Designing a nanobody against Phocaeicola TraN

The target is TraN, a conjugative transposon protein from Phocaeicola, or possibly one domain of it. Its binding site is built mostly from strands and loops, with a little helix, and mixes hydrophobic and polar side chains. All structures here are computed, and every statement about binding is a prediction drawn from a modelled interface rather than a measurement.

Target sequence: LWETYHRKVVRRPSPSLHVKYADEPLLLNVEMKDFIHDGSTVNRPNNAQEIYLKELGSESPMLVHLIMKSLHKENKRKVKHIGCKRFGIQYLLKGIYVHNDLLYLHTEIKNQSNVPFDVDYITFKIVDKKVAKRTAIQEQVLFPLRAYNYAVRVAGKKSERTVFCLQKFTIPDGKQLVVEMNEKNGGRHQTFTVENEDLVQAETINELRVR

Starting nanobody: QVQLVESGGGLVQAGDSLRLSCAASGRIPDNYIMAWFRQAPGKEREFVAAITWFLGFPYYADSVRGRFTISKDNAKNTVNLRMNSLKSEDTAIYYCAAIRNRPFVPLGGGNGYAYWGQGTQVTVSS

Folding the sequences together gives this model.
Amino acid sequence: LWETYHRKVVRRPSPSLHVKYADEPLLLNVEMKDFIHDGSTVNRPNNAQEIYLKELGSESPMLVHLIMKSLHKENKRKVKHIGCKRFGIQYLLKGIYVHNDLLYLHTEIKNQSNVPFDVDYITFKIVDKKVAKRTAIQEQVLFPLRAYNYAVRVAGKKSERTVFCLQKFTIPDGKQLVVEMNEKNGGRHQTFTVENEDLVQAETINELRVR
Amino acid sequence: QVQLVESGGGLVQAGDSLRLSCAASGRIPDNYIMAWFRQAPGKEREFVAAITWFLGFPYYADSVRGRFTISKDNAKNTVNLRMNSLKSEDTAIYYCAAIRNRPFVPLGGGNGYAYWGQGTQVTVSS
């Protein structure tokens, strides 16, 4: 086996080892004005800063907002071939990013029809890969902690992109992440799946650069 | 320490609308999810809808999607459930509940929810 593919691995990527190849720093440009609070980003209950930081792990709410804004602005396609295209609507996962204990999902809704698409709901569910519908009542849901540019209506011939922030998770063996988006007062529903292999290859965000 | 109190229940006819409200007596931490459950006579308690307290990200049971809308008002410290196109099958005691947000939130009969209201009766006549 001197011809083993692993001796030539210097040129062959390995999905199970991609974390090493994906450790390149992602430099995000952030303007100083983006550190100014808005009311929706910073809440001031008793013990506000401690409670806020514990909810988001080690990240400050302002840093989380700036990460999401920067990912949205750069609009890079880091993930290919994950999405759904039906009924003139495309629902795409464009990137998966990690910073400390948070995951960021950059999504896009493209409306290729002339009829506006009104989002009824979007769900993130962890489900078994082989499941009868009745046993699906045991599905577990992931609720995003934050969202940037969360669009509820996509006009005809337009696109909208959202960055969701979730608590870090991995997908247990035999399960997958199902993302569903349902149309309000319509049937143009979208569904796609994410495997753990795609999730663990998330781009690492190592540094934000303030300008 | 949070106490939850539901209001807005009553007797209505099929096809009518009704709005439930859940008032919290203490501060709800931003990392919480507020939910509605219901229990019909002789049945297990079932999930109806949930919303994240900070983001306002909703989730609905299949049986109520398109008919019910969950919302929150952080200033009034309330969670609301607007119920349209009511059916006799919606007759139940409706409970407000709260759970800390975490990966893999359960949707079953309320296992793991830390706070519960006393419930409000909704009766839908034909």

Residues are numbered sequentially along each chain, without an antibody scheme. At the start, nanobody residues I33, A50, T52, Y59 and V105 gather around target F143. CDR2 also covers neighboring residues such as target P144, while CDR3 runs alongside the strand carrying target V141.

The first variant, F54E with P106N, scores below the starting design. In CDR2, the glutamate rests against target R146 as the phenylalanine did, but no salt bridge appears. An aromatic face may suit this arginine better, though the paired mutations leave the cause open. CDR3 position 106 has no lasting target contact in either form.

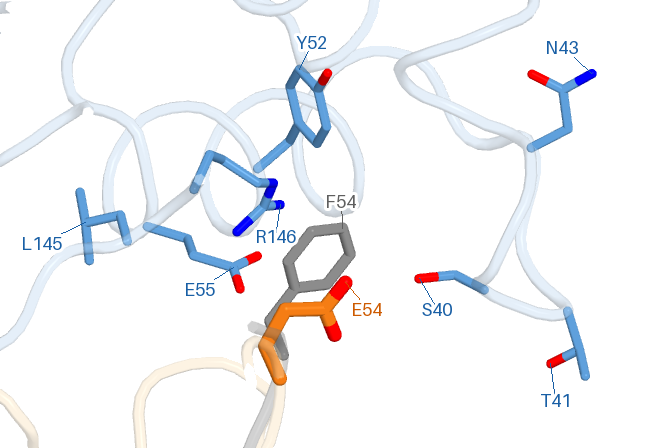
F54E near target R146 and L145, with the old side chain gray, the new one orange and target residues blue. These views use one predicted model apiece and draw its polar contacts as dashes; the text follows the consensus of the predictions, so the two can differ.

P58L with N101Q is predicted to be very harmful, and the nanobody can no longer be placed reliably. CDR3 residue N101 normally hydrogen bonds to target Q167 and the backbone of F143, whereas CDR2 residue P58 only grazes target I122. A longer amide could miss its backbone partner, or losing proline could reshape CDR2.

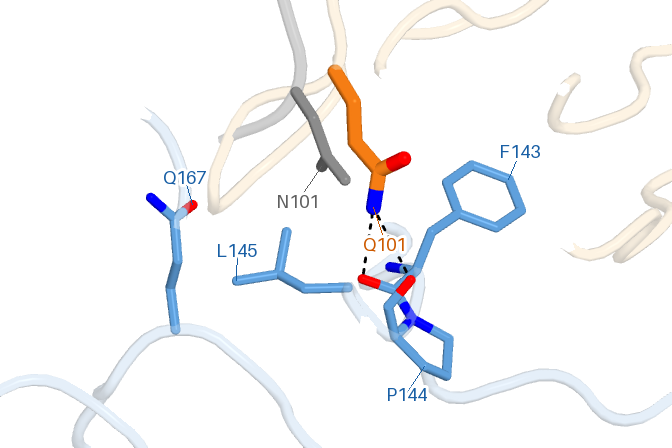
N101Q beside target F143, P144, L145 and Q167.

Combining F104A and P106N gives a better predicted binder, and both are carried forward. The CDR3 phenylalanine lay against target I126, Q140, L142 and F169; alanine keeps only Q140, and N106 makes no steady contact. Elsewhere, nanobody Y60 meets target Y121, and nanobody L107 gains a contact with target F143 as A50 loses one. Removing bulk may let the interface settle differently, but neither mutation is tested alone.

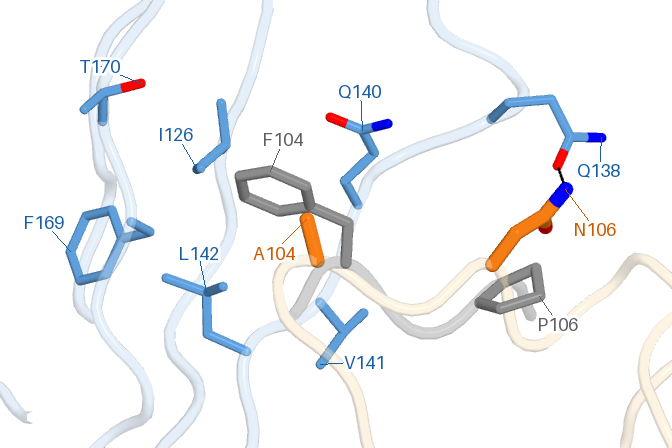
F104A and P106N with target I126, Q140, L142 and F169.

F57M with A104P scores far below the best design so far. In CDR2, methionine keeps the ring's contacts with target I122, P144, Y150 and F164 but loses F124, while the new proline still touches target Q140. The nanobody shifts, and its Y60 leaves target Y121. Either the lost ring or a stiffer CDR3 backbone could contribute.

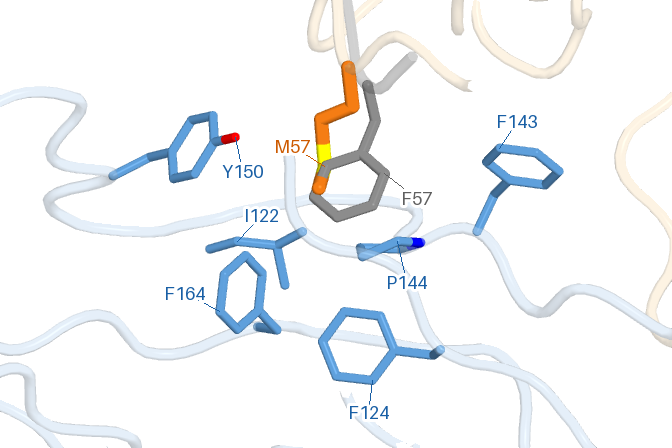
F57M among target I122, F124, P144, Y150 and F164.

I33F and P58H together are expected to reduce affinity sharply, leaving no dependable binding geometry. CDR1 residue I33 sits against target F143, and nanobody P58 skims target D120, Y121 and I122. Both replacements are bulkier, so crowding is a plausible cause.

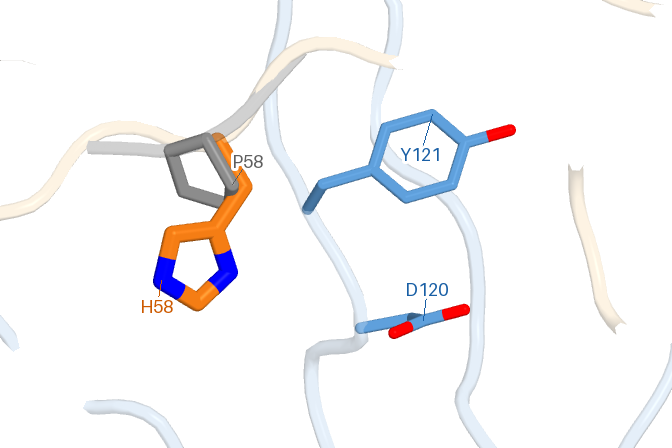
P58H laid onto the earlier pose, near target D120 and Y121.

The CDR2 pair L55I and F57Y is predicted to be strongly deleterious, with no clear placement on the target. L55 ordinarily lies on target P144, R146 and A147, and F57 occupies the largely hydrophobic pocket around target I122, F124 and F164. Branching near the backbone at 55 or an added hydroxyl at 57 may spoil the fit.

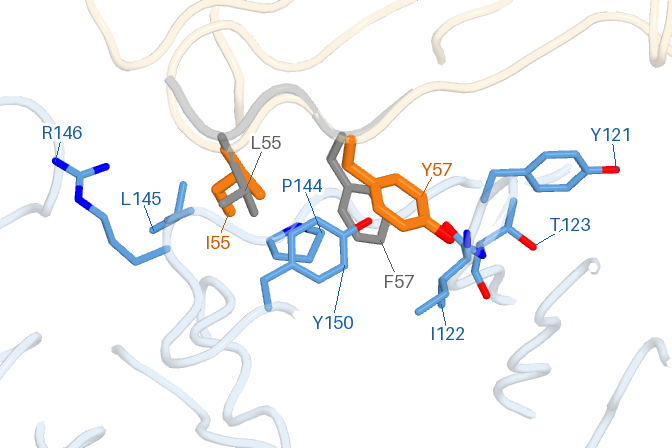
F57Y and L55I overlaid on the earlier pose, with target I122, P144, R146 and Y150.

F57V with R102N makes a much poorer predicted binder whose position is uncertain. CDR3 residue R102 only brushes target Q167, so the likelier problem is that valine is too short for the pocket F57 fills, though this pair cannot establish that.

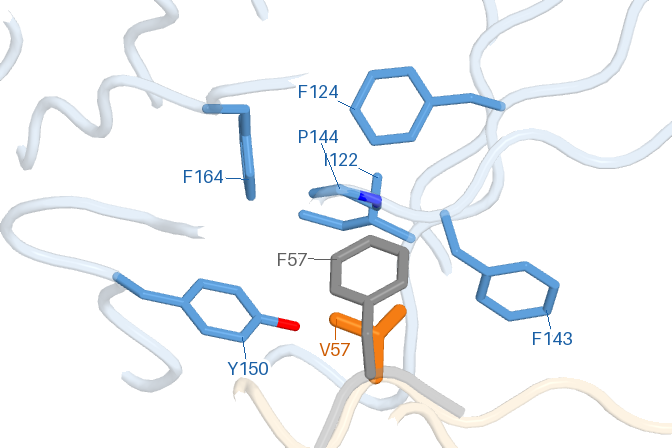
F57V placed on the earlier pose, among target I122, F124, Y150 and F164.

I99L alone is predicted to be beneficial and joins the best design so far. Neither side chain at this CDR3 position holds a target contact, but nanobody R102 gains a backbone hydrogen bond to target Q167. The effect is probably indirect, with leucine adjusting how the loop sits.

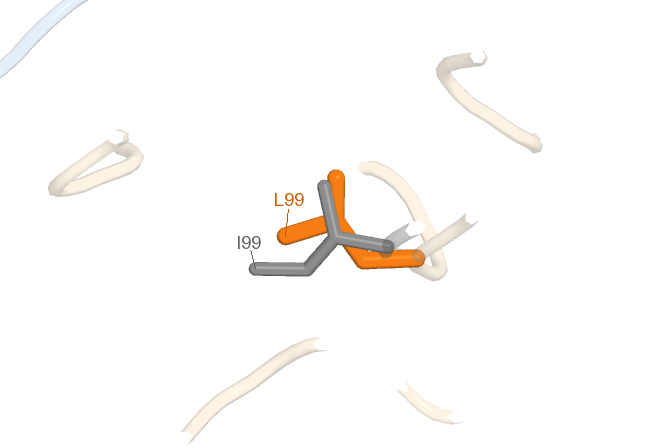
I99L, with no target residue close enough to be drawn.

Y59F with G108D is expected to reduce affinity greatly, and the model finds no convincing complex. In the best design so far, CDR2 residue Y59 lies across target T123, K125, V141 and F143 and hydrogen bonds to E139. Phenylalanine lacks the hydroxyl for that bond. Aspartate also adds bulk and charge where CDR3 residue G108 passes close to target A136, so either change could be responsible.

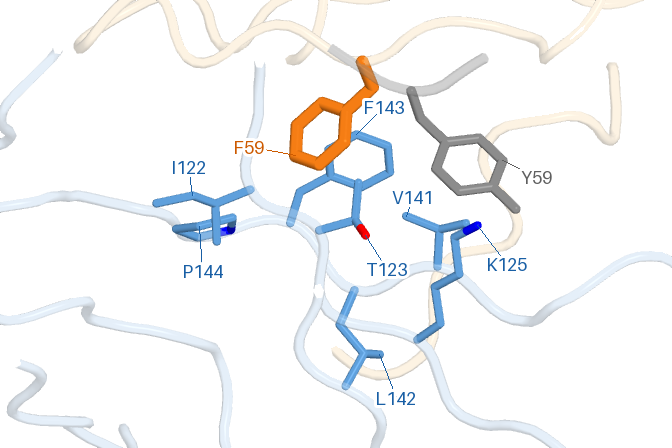
Y59F with target T123, K125, V141 and F143.

V105I is predicted to be neutral and is not kept. Isoleucine preserves this CDR3 position's backbone hydrogen bond with target V141 and its contact with F143, while nanobody L55 picks up target Y150. A bond between backbones plausibly accommodates either of these similar branched side chains.

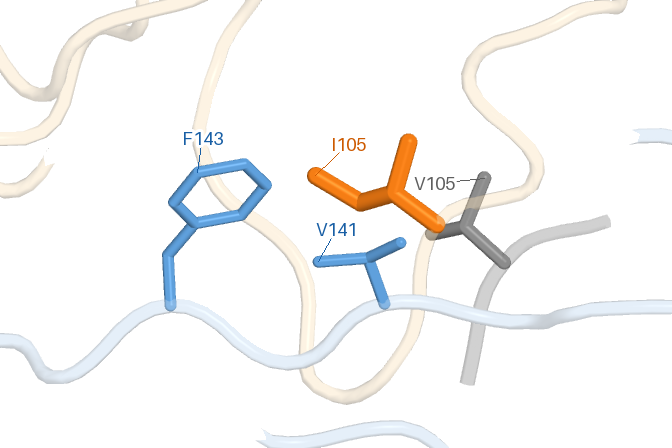
V105I next to target V141 and F143.

The charge reversal R102E scores about level with the best design so far, so arginine stays. The backbone hydrogen bond to target Q167 survives, suggesting that side-chain charge matters little here.

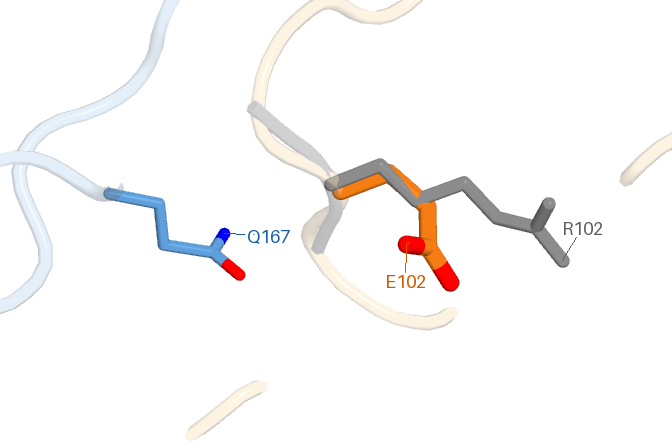
R102E beside target Q167.

On its own, F57V is predicted to be very harmful, and no reliable arrangement emerges. This mutation is therefore enough to produce a loss like the one seen with R102N. The short, branched valine probably cannot span target I122, F124, P144, Y150 and F164 as phenylalanine does.

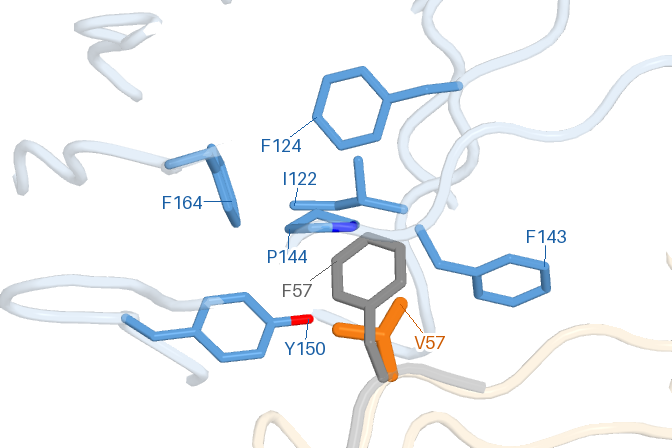
F57V superimposed on the earlier pose, with target I122, F124, P144, Y150 and F164.

Y59I with G108M scores far below the best design so far and has no well-defined binding mode. Isoleucine gives up both the ring lying on target V141 and F143 and the hydroxyl bonded to target E139. Methionine may also crowd the space near target A136, and the two effects cannot be separated.

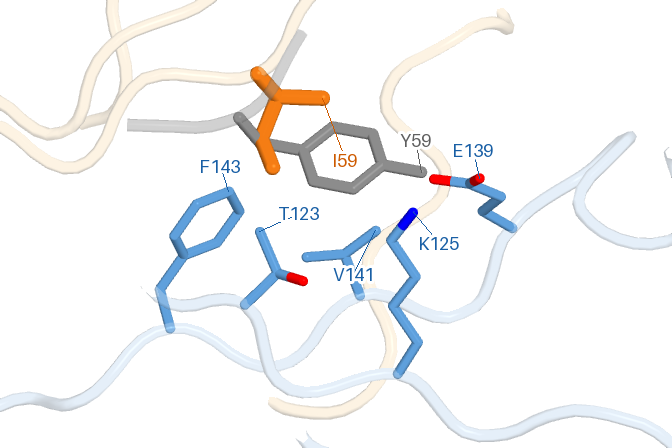
Y59I near target T123, K125, E139, V141 and F143.

L55F is predicted to be harmless but brings no gain, and leucine is retained. The ring keeps target P144, R146 and A147 and adds L145 and Y150, while nanobody F57 loses target F164. Wider coverage at one position may be offset by a looser fit next to it.

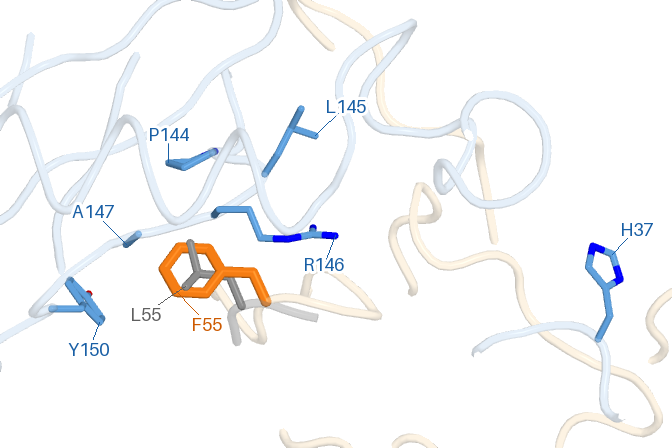
L55F against target P144, L145, R146, A147 and Y150.

Pairing Y59F with G108F yields a far poorer predicted binder that cannot be positioned with confidence. The hydroxyl that bonds to target E139 is again removed, and a large side chain replaces glycine near target A136. Because these nanobody positions have changed together each time, the sensitivity could lie in either or both.

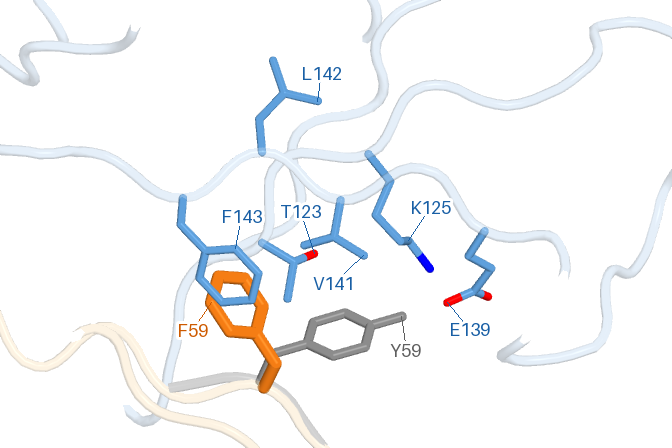
Y59F laid over the earlier pose, with target K125, E139, V141 and F143.

T52S with F57M is expected to enhance affinity, and both are adopted. The smaller serine still touches target F143, and methionine now reaches all of target I122, F124, P144, Y150 and F164. Nanobody L55 gains target L145, and nanobody P58 settles against target Y121. The pocket thus seems to accept a long, flexible hydrophobic chain in place of a ring. The earlier loss with F57M may reflect A104P or the absence of T52S, and neither mutation here can take sole credit.

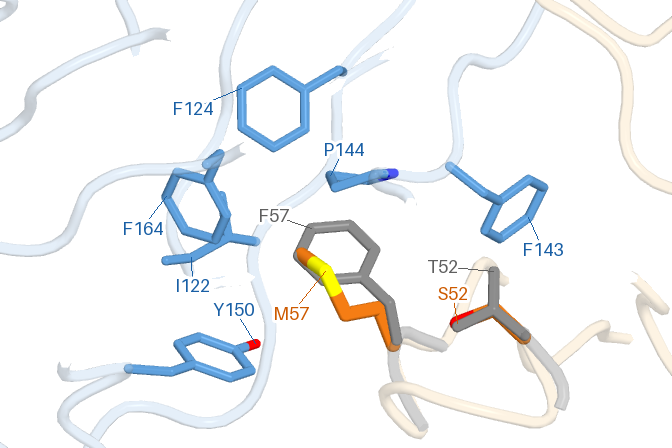
F57M and T52S with target I122, F124, F143, P144, Y150 and F164.

F54Y with G109D is predicted to be neutral, and neither is kept. Tyrosine lies on target R146 just as phenylalanine does, consistent with an aromatic ring suiting that spot. CDR3 position 109 makes no persistent contact before or after.

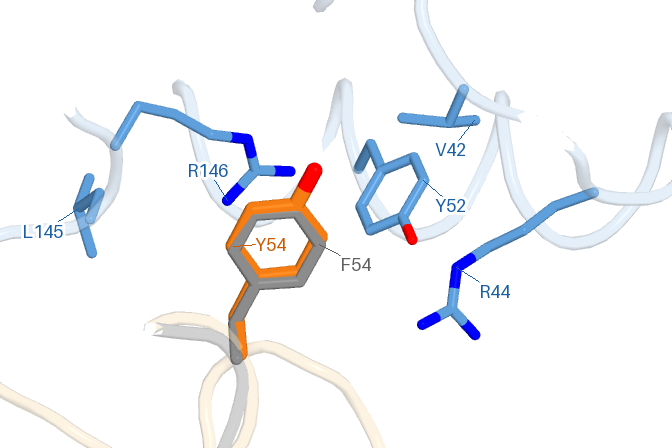
F54Y near target Y52, L145 and R146.

The best design overall carries T52S, F57M, I99L, F104A and P106N. It is a far better predicted binder than the start, and its interface is modelled with confidence.

Final nanobody: QVQLVESGGGLVQAGDSLRLSCAASGRIPDNYIMAWFRQAPGKEREFVAAISWFLGMPYYADSVRGRFTISKDNAKNTVNLRMNSLKSEDTAIYYCAALRNRPAVNLGGGNGYAYWGQGTQVTVSS

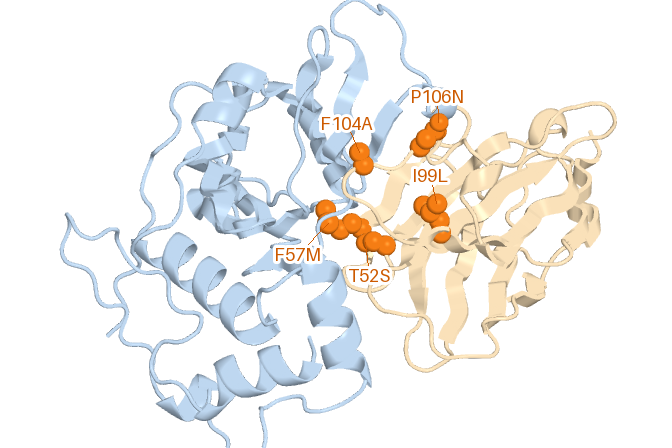
The final complex, with the target pale blue, the nanobody pale orange and side chains that differ from the start as orange spheres.

The predictions favor a binder that covers the hydrophobic surface around target V141, F143 and P144. Nanobody I33, S52, Y59, V105 and L107 surround F143, and isoleucine also serves at 105. Position 57 needs a hydrophobic side chain long enough for the adjoining pocket: phenylalanine, or methionine alongside S52. Leucine or phenylalanine suits 55, and an aromatic ring at 54 suits target R146. Hydrogen bonds tie nanobody Y59 to target E139, N101 to the backbone of target F143, and the V105 backbone to target V141. In CDR3, the predictions prefer leucine at 99 and alanine at 104 paired with N106, while 102 tolerates either charge.

The clearest thing to avoid is valine at 57. The predictions also disfavor replacing Y59 and G108 together. I33F, F54E, L55I, F57Y, N101Q, A104P and replacements of P58 call for caution, though each appears only in a poorer pair and its individual effect is unknown.